# Mutating a nanobody against an Hpt domain-containing protein

The target is an Hpt domain-containing protein from Flavobacteriaceae: MDEVPNLDYICKLSAGNVTIKNKLINILKEEFPQDVINYHRKINNNELIEASQNVHKIKHKIMILGLVEDYNLSIKHELSLKENNIFFKEDFEIILKKISDYIIKIQE

The starting binder is a nanobody of 120 residues: EVQLVESGGGLVQPGGSLRLSCTTSTSLFNINFMGWYRQAPGKQRELVASITRSGRKLYADSMKGRFTISRDNARNTVFLEMNNLTTEDTAVYYCNALLQLGPFDSEEYWGQGTQVTVSS

Here is the predicted structure of the unmutated complex.
């Protein structure tokens, strides 16, 4: 279990353009904290179907950070939430913390 | 099409053990997430255990210490070893897989289920 967030995919998308790379990183830094707040609000209110929509949005950021296994777990979490089940809630929180810790440390 | 075939279910006395197998029609290296769920009559389906391609294992809290998930890549098989069974473990057990279609493209498959009955 040593999958770590990285910028390889963002670097590929930016094609070596530092300005585009930094723009993508800034969008991530701005959007991800709000995405997590929205998700937690739905979970805390037991609005699991709506929380699955938040997971759907968050998984795209997991993908961009190159987290393949975490992306697949987020798919399972999204599907479980649609069935009103929170089987993967605790594991998803670990993913969210890992990303939150990572984006704070990214040097531009 | 990928097929998941469960086996190893049956009737067992309380305190007994069973080993469930789920054999896939594709290499386990093509499966990112594989797991066991169960559903007792009148209850929601619940996760029992899961294992990722890298070998990370997840267990439902109520199964901790009694159930073990493992994989045999050479046989394309995932196992669930269930120990110290009680009547509350009586359910249909389903194999579930998230097949990798691309780096970030996956499709979910379910087996047909195998009955486990714990009864004196």
């Amino acid at each position: 279990m040593d999958e770590v967030p990285n910028l390889d995919y963002i670097c590929k998308l930016s094609a070596g353009n530092v300005t585009i790379k930094n723009k993508l990183i800034n969008i991530l830094k701005e959007e991800f904290p709000q995405d997590v707040i929205n998700y937690h609000r739905k979970i805390n209110n037991n609005e699991l179907i709506e929380a699955s929509q938040n997971v759907h949005k968050i998984k795209h950021k997991i993908m961009i950070l190159g987290l393949v296994e975490d992306y697949n777990l987020s798919i399972k979490h999204e599907l479980s939430l649609k069935e009103n089940n929170i089987f993967f809630k605790e594991d998803f929180e670990i993913i969210l913390k890992k990303i939150s810790d990572y984006i704070i440390k990214i040097q531009e | 099409e990928v097929q998941l075939v469960e086996s190893g279910g049956g009737l067992v006395q309380p305190g007994g053990s069973l080993r469930l197998s789920c054999t896939t029609s594709t290499s386990l290296f093509n499966i990112n997430f594989m797991g066991w769920y169960r559903q007792a009559p009148g209850k929601q389906r619940e996760l029992v255990a899961s294992i990722t391609r890298s070998g990370r294992k997840l267990y439902a809290d109520s199964m901790k210490g009694r159930f073990t998930i493992s994989r045999d890549n050479a046989r394309n098989t995932v196992f669930l070893e269930m120990n110290n069974l009680t009547t509350e473990d009586t359910a249909v057990y389903y194999c579930n897989a998230l097949l990798q279609l691309g780096p970030f493209d996956s499709e979910e498959y379910w087996g047909q289920g195998t009955q486990v009955t714990v009864s004196s």

Residues are numbered sequentially along each chain, without an antibody numbering scheme. The structures are computed, and every statement about binding is a prediction drawn from them rather than a measurement.

The site is a helical surface with a neighbouring loop. The nanobody's CDR3 lies along target Met63, Val68, Tyr71, Asn72, Ile75 and Lys76. CDR1 meets target Asn72, Leu73 and Lys76, CDR2 reaches the acidic Glu69, Asp70 and Asp91, and the framework rests against the target's loop residues Phe87 and Phe88. Each step mutates the running best, initially the starting binder, and is compared with it.

## Step 1: Leu98 to Ile

Changing Leu98 to Ile in CDR3 weakens the modelled interaction. The leucine nestles against target Asn72, Ile75 and Lys76, whereas the variant cannot be placed with confidence. Isoleucine is equally large and hydrophobic but branches nearer the backbone, so shape probably matters here. Leucine stays.

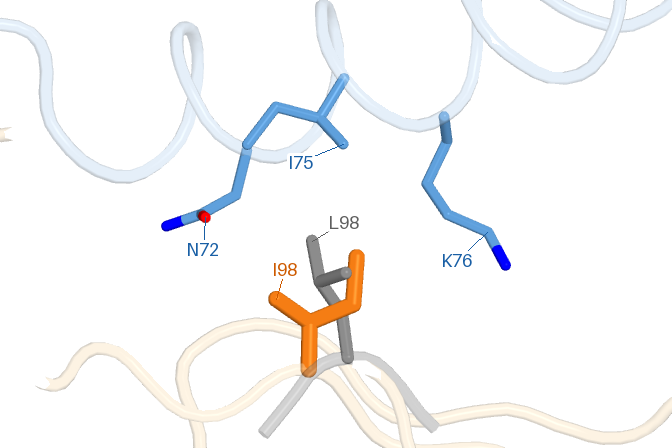
Leu98 to Ile beside target Asn72, Ile75 and Lys76, with the old side chain gray, the new one orange and target residues blue. The close-ups each come from a single predicted structure, whose polar contacts are dashed; a bond that most other predictions lack is treated as absent in the text.

## Step 2: Ser50 to Asp, Arg56 to Glu, Leu98 to Pro

With Ser50 to Asp and Arg56 to Glu in CDR2, plus Leu98 to Pro, predicted affinity falls sharply. No reliable pose emerges. Ser50 grazes target Phe88, an unpromising neighbour for a charge, and Arg56 forms a salt bridge with target Asp70, which glutamate would repel. Proline removes the leucine's reach and constrains the backbone. Any of these could contribute, and all are discarded.

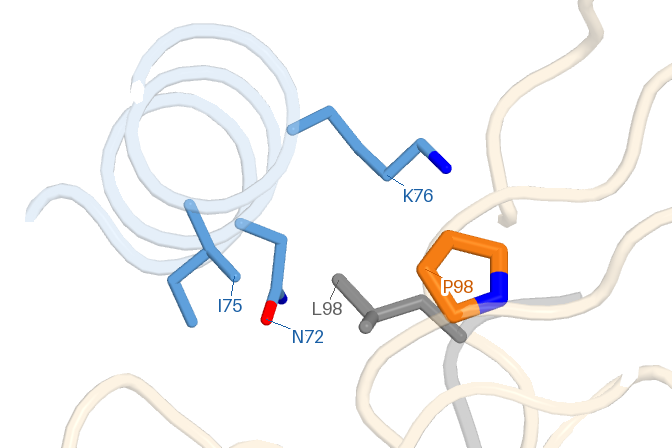
Leu98 to Pro, overlaid on the earlier design's pose, with target Asn72, Ile75 and Lys76.

## Step 3: Phe33 to Asp, Ser50 to Gly, Gly55 to Ser

Combining Phe33 to Asp in CDR1 with Ser50 to Gly and Gly55 to Ser in CDR2 makes binding far less likely, by the model. The variant's placement is uncertain. Phe33 covers target Leu73, Lys76 and Phe88, largely nonpolar surfaces that plausibly suit aspartate poorly. Ser50 has only a marginal contact and Gly55 none that persists, though exchanging glycines can alter a loop. The set is dropped.

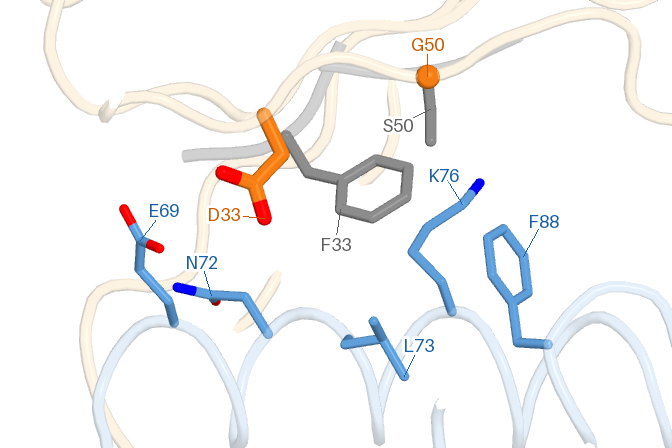
Phe33 to Asp and Ser50 to Gly, overlaid on the earlier design's pose, with target Glu69, Asn72, Leu73, Lys76 and Phe88.

## Step 4: Leu98 to Phe

Mutating Leu98 to Phe alone greatly weakens the modelled interaction. The model finds no dependable arrangement, suggesting that the space beside target Asn72, Ile75 and Lys76 does not readily take a rigid ring. The starting binder remains the running best.

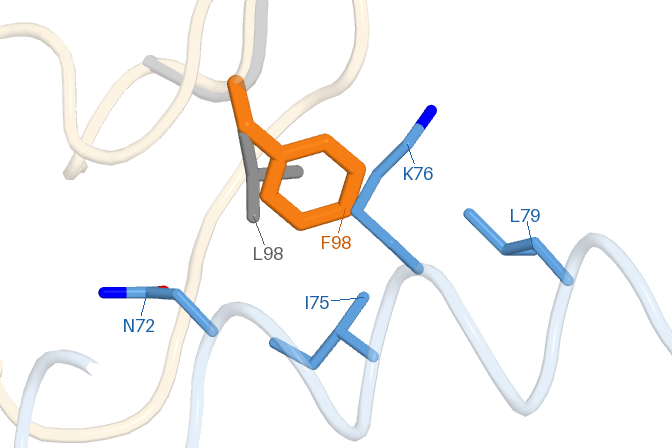
Leu98 to Phe, overlaid on the earlier design's pose, with target Asn72, Ile75, Lys76 and Leu79.

## Step 5: Phe33 to Ile, Arg53 to Leu, Leu58 to Met

Predicted affinity rises when Phe33 to Ile in CDR1 joins Arg53 to Leu and Leu58 to Met in CDR2. Ile33 keeps target Leu73 and Lys76 and trades Phe88 for Asn72. Met58 retains the leucine's contacts with target Phe88 and Asp91 and adds Leu73 and Phe87. Position 53 only brushes target Glu69 either way, while binder Glu108 gains contact with target Leu79.

Flexible methionine may fit the hydrophobic patch more fully, but no mutation can be credited separately. All three enter the running best.

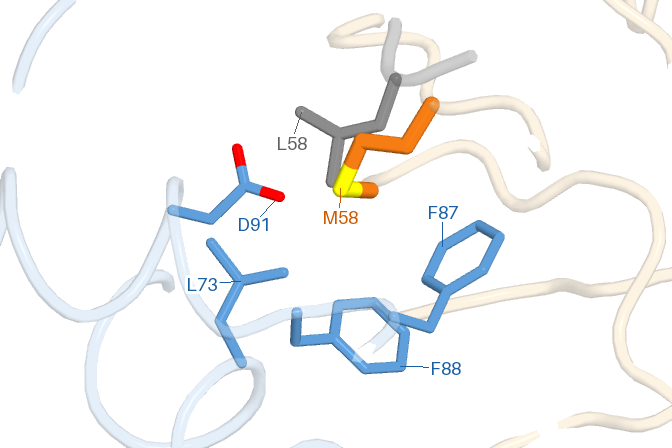
Leu58 to Met among target Leu73, Phe87, Phe88 and Asp91.

## Step 6: Thr52 to Asn, Tyr59 to Arg, Pro103 to Ala

Thr52 to Asn and Tyr59 to Arg in CDR2, with Pro103 to Ala in CDR3, leave the nanobody much less likely to bind, by the model. Asn52 preserves the hydrogen bond to target Glu69 but loses threonine's packing against Glu69 and Leu73. Light contacts also disappear, from position 59 to target Phe87 and from 103 to Met63 and Tyr71.

Elsewhere, binder Ile33 loses target Leu73, Met58 loses Phe87, and Ser54 loses its backbone hydrogen bond to Glu69. The interface appears to loosen broadly, and none of the mutations is kept.

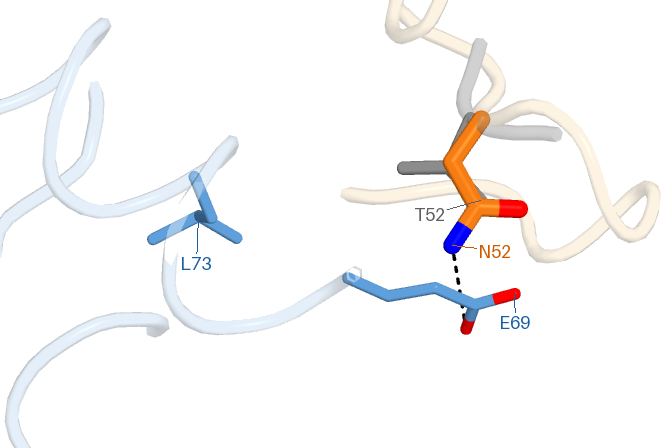
Thr52 to Asn beside target Glu69 and Leu73.

## Step 7: Asn96 to Gln

Lengthening Asn96 to Gln at the base of CDR3 lowers predicted affinity. Both amides form a hydrogen bond with target Lys76, so the contacts do not explain the difference. Asparagine is retained.

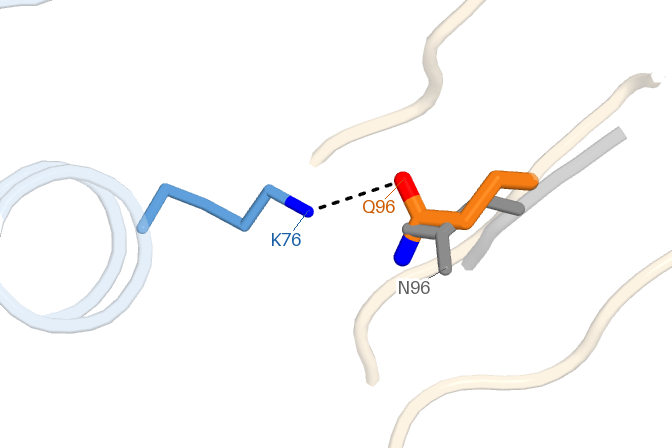
Asn96 to Gln with target Lys76.

## Step 8: Phe29 to Ser, Leu53 to Lys, Lys57 to Thr

The modelled interaction gets weaker with Phe29 to Ser in CDR1 and Leu53 to Lys and Lys57 to Thr in CDR2. Positions 29 and 57 have no lasting target contact before or after. Lys53 loses the leucine's slight touch on target Glu69, forming no salt bridge despite its charge. So small a change leaves the cause unclear, and the running best stands.

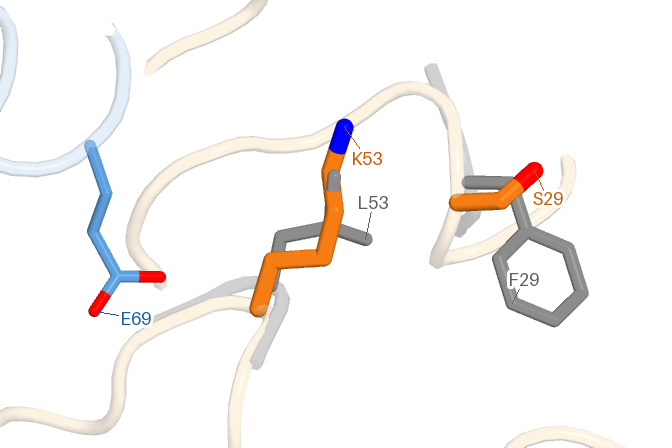
Leu53 to Lys and Phe29 to Ser, with target Glu69.

## Step 9: Ile33 to Met, Leu53 to Phe, Ser54 to Asn

Ile33 to Met, Leu53 to Phe and Ser54 to Asn together bring a large fall in predicted affinity. Met33 keeps target Lys76 and reaches Phe88 but gives up Asn72 and Leu73. Phe53 makes no persistent contact. Asn54 still bonds to target Glu69, though without the serine's backbone hydrogen bond. Binder Phe104 gains target Val68, which apparently cannot offset these losses. The mutations are discarded.

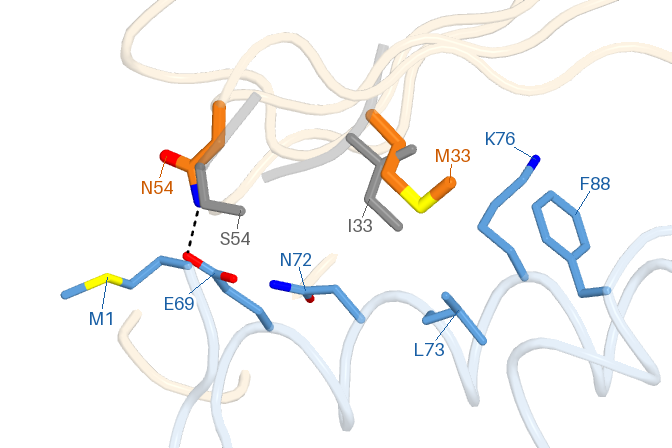
Ile33 to Met and Ser54 to Asn, with target residues including Glu69, Asn72, Leu73, Lys76 and Phe88.

## Step 10: Gln100 to Leu, Phe104 to Leu, Asp105 to Asn

The CDR3 mutations Gln100 to Leu, Phe104 to Leu and Asp105 to Asn make the modelled interaction much weaker. The variant has no trustworthy pose. In the running best, Gln100 lies against target Tyr71 and forms a hydrogen bond with Asn72, Phe104 sits against target Tyr9, His60 and Met63, and Asp105 skims Tyr71. Leucine can supply neither the amide's bond nor the ring's broad face, which may explain the result. All three are dropped.

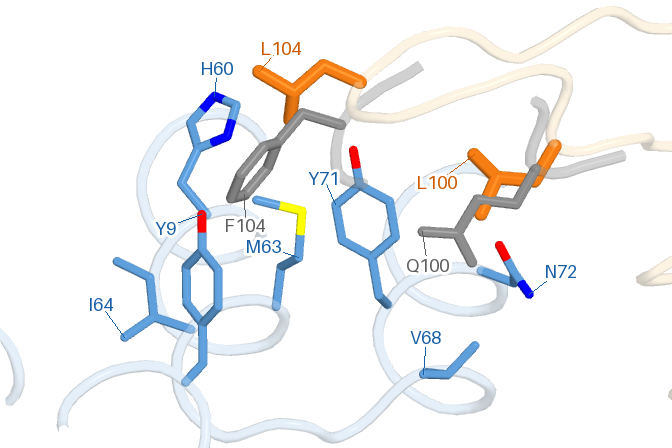
Phe104 to Leu and Gln100 to Leu, with target residues including Tyr9, His60, Met63, Tyr71 and Asn72.

## Step 11: Ile33 to Phe, Tyr59 to Trp, Leu98 to Ser

Returning Ile33 to Phe alongside Tyr59 to Trp and Leu98 to Ser cuts predicted affinity steeply. The model cannot settle on a placement. Phenylalanine at 33 is compatible with the starting interface, and Tyr59 hardly meets target Phe87. Suspicion therefore falls on Ser98, too small to replace leucine against target Asn72, Ile75 and Lys76, although its effect is not isolated. Nothing is carried forward.

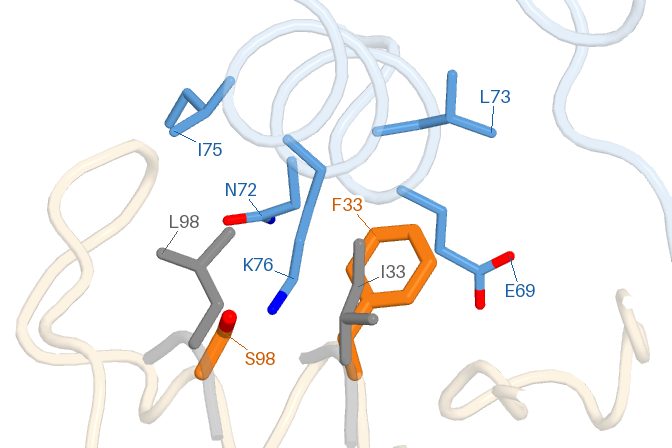
Ile33 to Phe and Leu98 to Ser, with target Glu69, Asn72, Leu73, Ile75 and Lys76.

## Step 12: Leu98 to Phe

Leu98 to Phe, now made in the design from step 5, leaves the nanobody less likely to bind, by the model. This time the ring can be placed. It keeps target Ile75 and Lys76 but trades Asn72 for Leu79, while binder Glu108 loses its own contact with Leu79. The ring seems to rearrange the packing at a neighbour's expense, and leucine stays.

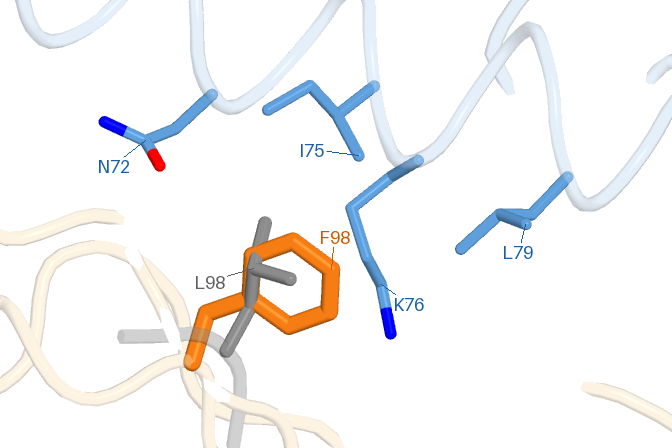
Leu98 to Phe with target Asn72, Ile75, Lys76 and Leu79.

## Step 13: Pro103 to Arg

Changing Pro103 to Arg in CDR3 strengthens the modelled interaction. Proline only grazes target Met63 and Tyr71. Arginine lies against target Tyr9 and Met63 and forms a hydrogen bond with the Met63 backbone, while binder Phe104 gains target Ile64. A long side chain with a hydrogen-bond donor at its tip probably reaches surface that proline cannot. Arg103 joins the running best.

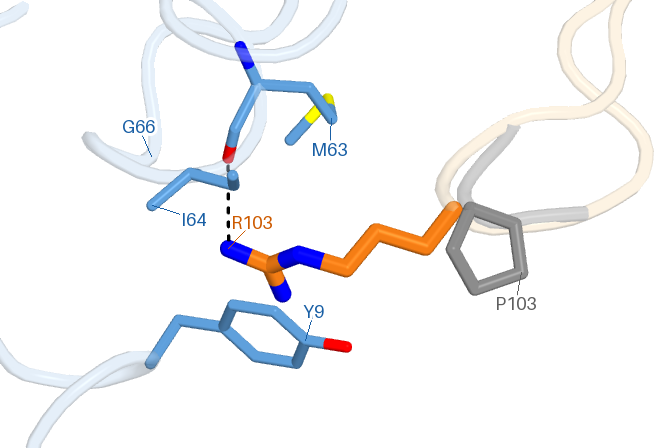
Pro103 to Arg with target Tyr9, Met63, Ile64 and Gly66.

## Step 14: Lys57 to Arg

Predicted affinity is essentially unchanged by Lys57 to Arg in CDR2. Both residues are positive and neither holds a target contact, consistent with a neutral exchange. The running best keeps lysine.

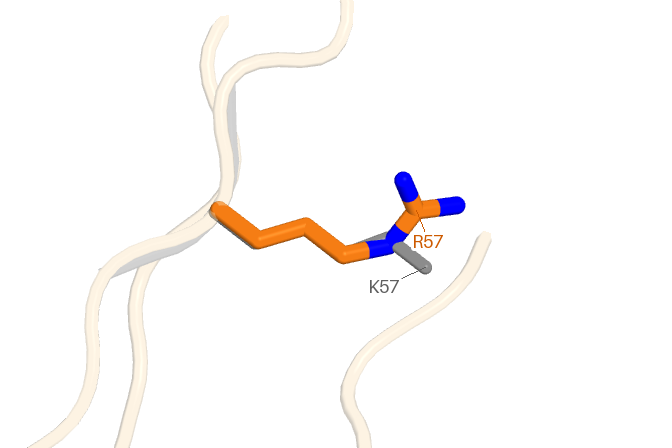
Lys57 to Arg, with no target residue near enough to draw.

## Step 15: Asn32 to Ser, Arg56 to Asn, Tyr59 to Trp

With Asn32 to Ser in CDR1 and Arg56 to Asn and Tyr59 to Trp in CDR2, binding becomes far less likely, by the model. No convincing pose is found. In the running best, Asn32 rests against target Asn72, Tyr59 brushes Phe87, and Arg56 now forms its salt bridge with target Asp91. Short, neutral asparagine cannot replace that bridge, one possible cause among the three changes. The set is discarded.

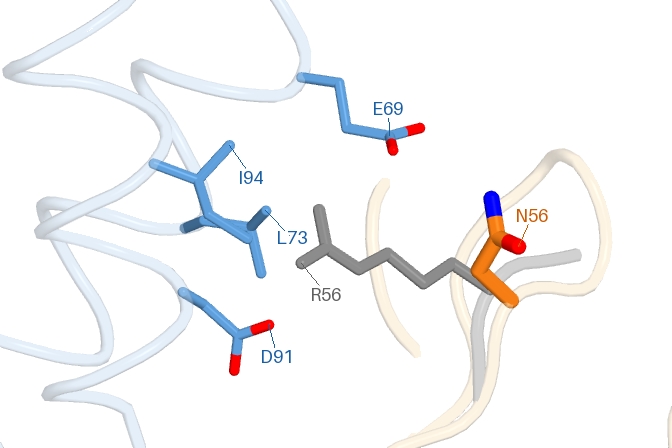
Arg56 to Asn, overlaid on the earlier design's pose, with target Glu69, Leu73, Asp91 and Ile94.

## Step 16: Gln100 to Met, Arg103 to Phe, Glu108 to Tyr

Mutating Gln100 to Met, Arg103 to Phe and Glu108 to Tyr in CDR3 severely weakens the modelled interaction. The variant's position is unresolved. Each mutation removes a group that makes a polar contact: Gln100 bonds to target Asn72, Arg103 to the Met63 backbone, and Glu108 forms a salt bridge with Lys76. More hydrophobic replacements apparently do not compensate, and none is kept.

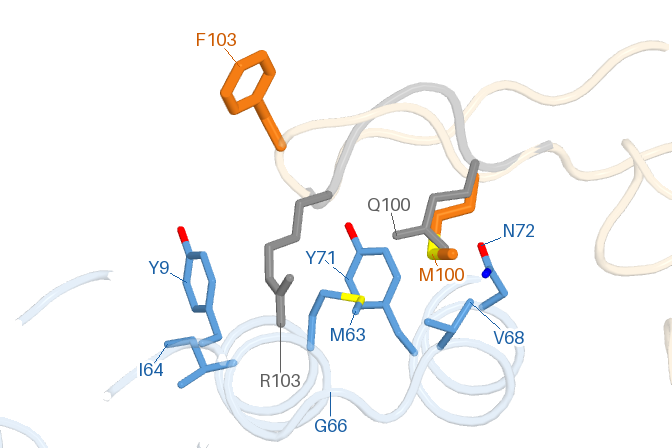
Arg103 to Phe and Gln100 to Met, overlaid on the earlier design's pose, with target residues including Tyr9, Met63, Tyr71 and Asn72.

## Step 17: Met58 to Tyr, Leu98 to Ile, Gln100 to Ser

Predicted affinity falls a long way with Met58 to Tyr, Leu98 to Ile and Gln100 to Ser. The model offers no reliable placement. Rigid tyrosine may not fit where methionine meets target Leu73, Phe87, Phe88 and Asp91, and serine may be too short to bond with target Asn72. Ile98 is also unfavourable alone in step 1. The running best is unchanged.

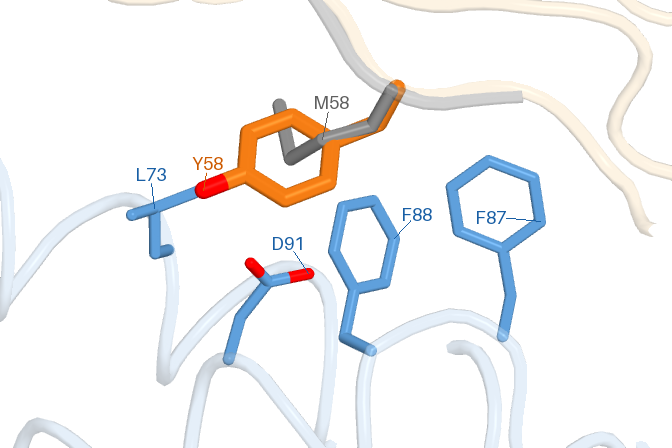
Met58 to Tyr, overlaid on the earlier design's pose, with target Leu73, Phe87, Phe88 and Asp91.

## Step 18: Phe29 to Ser, Leu99 to Lys, Gly102 to Arg

Phe29 to Ser in CDR1, with Leu99 to Lys and Gly102 to Arg in CDR3, makes the nanobody more likely to bind, by the model. None of these positions holds a target contact before or after, so the contacts give no explanation. Ser29 also appears in the unfavourable combination of step 8, a reason for caution in crediting it. All three are kept.

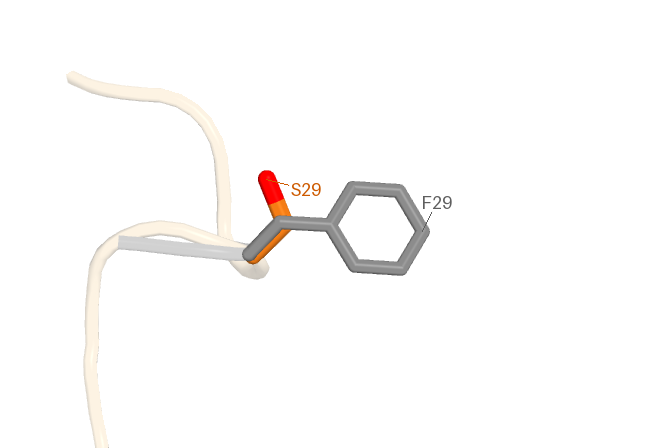
Phe29 to Ser, with no target residue near enough to draw.

## The final design

The best design overall combines the mutations of steps 5, 13 and 18: EVQLVESGGGLVQPGGSLRLSCTTSTSLSNINIMGWYRQAPGKQRELVASITLSGRKMYADSMKGRFTISRDNARNTVFLEMNNLTTEDTAVYYCNALKQLRRFDSEEYWGQGTQVTVSS

Its interface is confidently modelled, and its predicted affinity is far higher than the starting binder's.

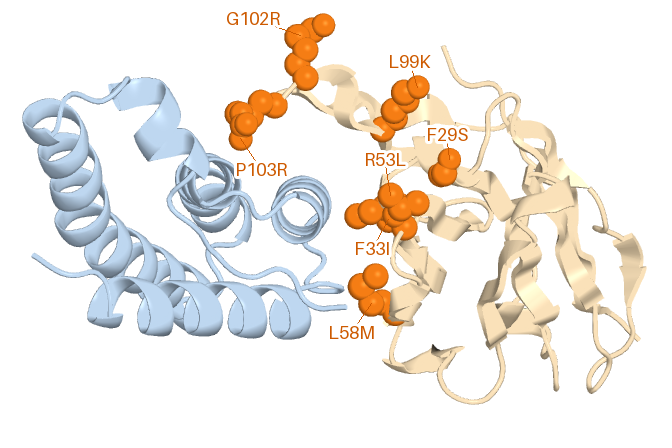
The final complex, with the target pale blue, the binder pale orange and side chains that differ from the start as orange spheres.

## What this target wants from a binder

At the centre, the predictions favor leucine at binder position 98, against target Asn72, Ile75 and Lys76. Polar residues surround it: binder Tyr37, Asn96 and Glu108 engage target Lys76, while Gln100 and Ser106 bond to target Asn72.

On one flank, the favored design uses nonpolar Ile33, Leu47 and Met58 to cover target Leu73, Phe87 and Phe88, with the small hydroxyl residues Thr52 and Ser54 holding target Glu69. On the other, it places a long, polar Arg103 against target Tyr9 and Met63, and an aromatic Phe104 against Tyr9, His60, Met63 and Ile64.

The single mutations argue against isoleucine or phenylalanine at binder position 98 and glutamine at 96. Less certainly, because the evidence comes from combinations, the predictions favor avoiding an acid at 33, the loss of arginine at 56, asparagine at 52 or 54, a smaller side chain at 104, and hydrophobic replacements for the polar residues at 100, 103 and 108.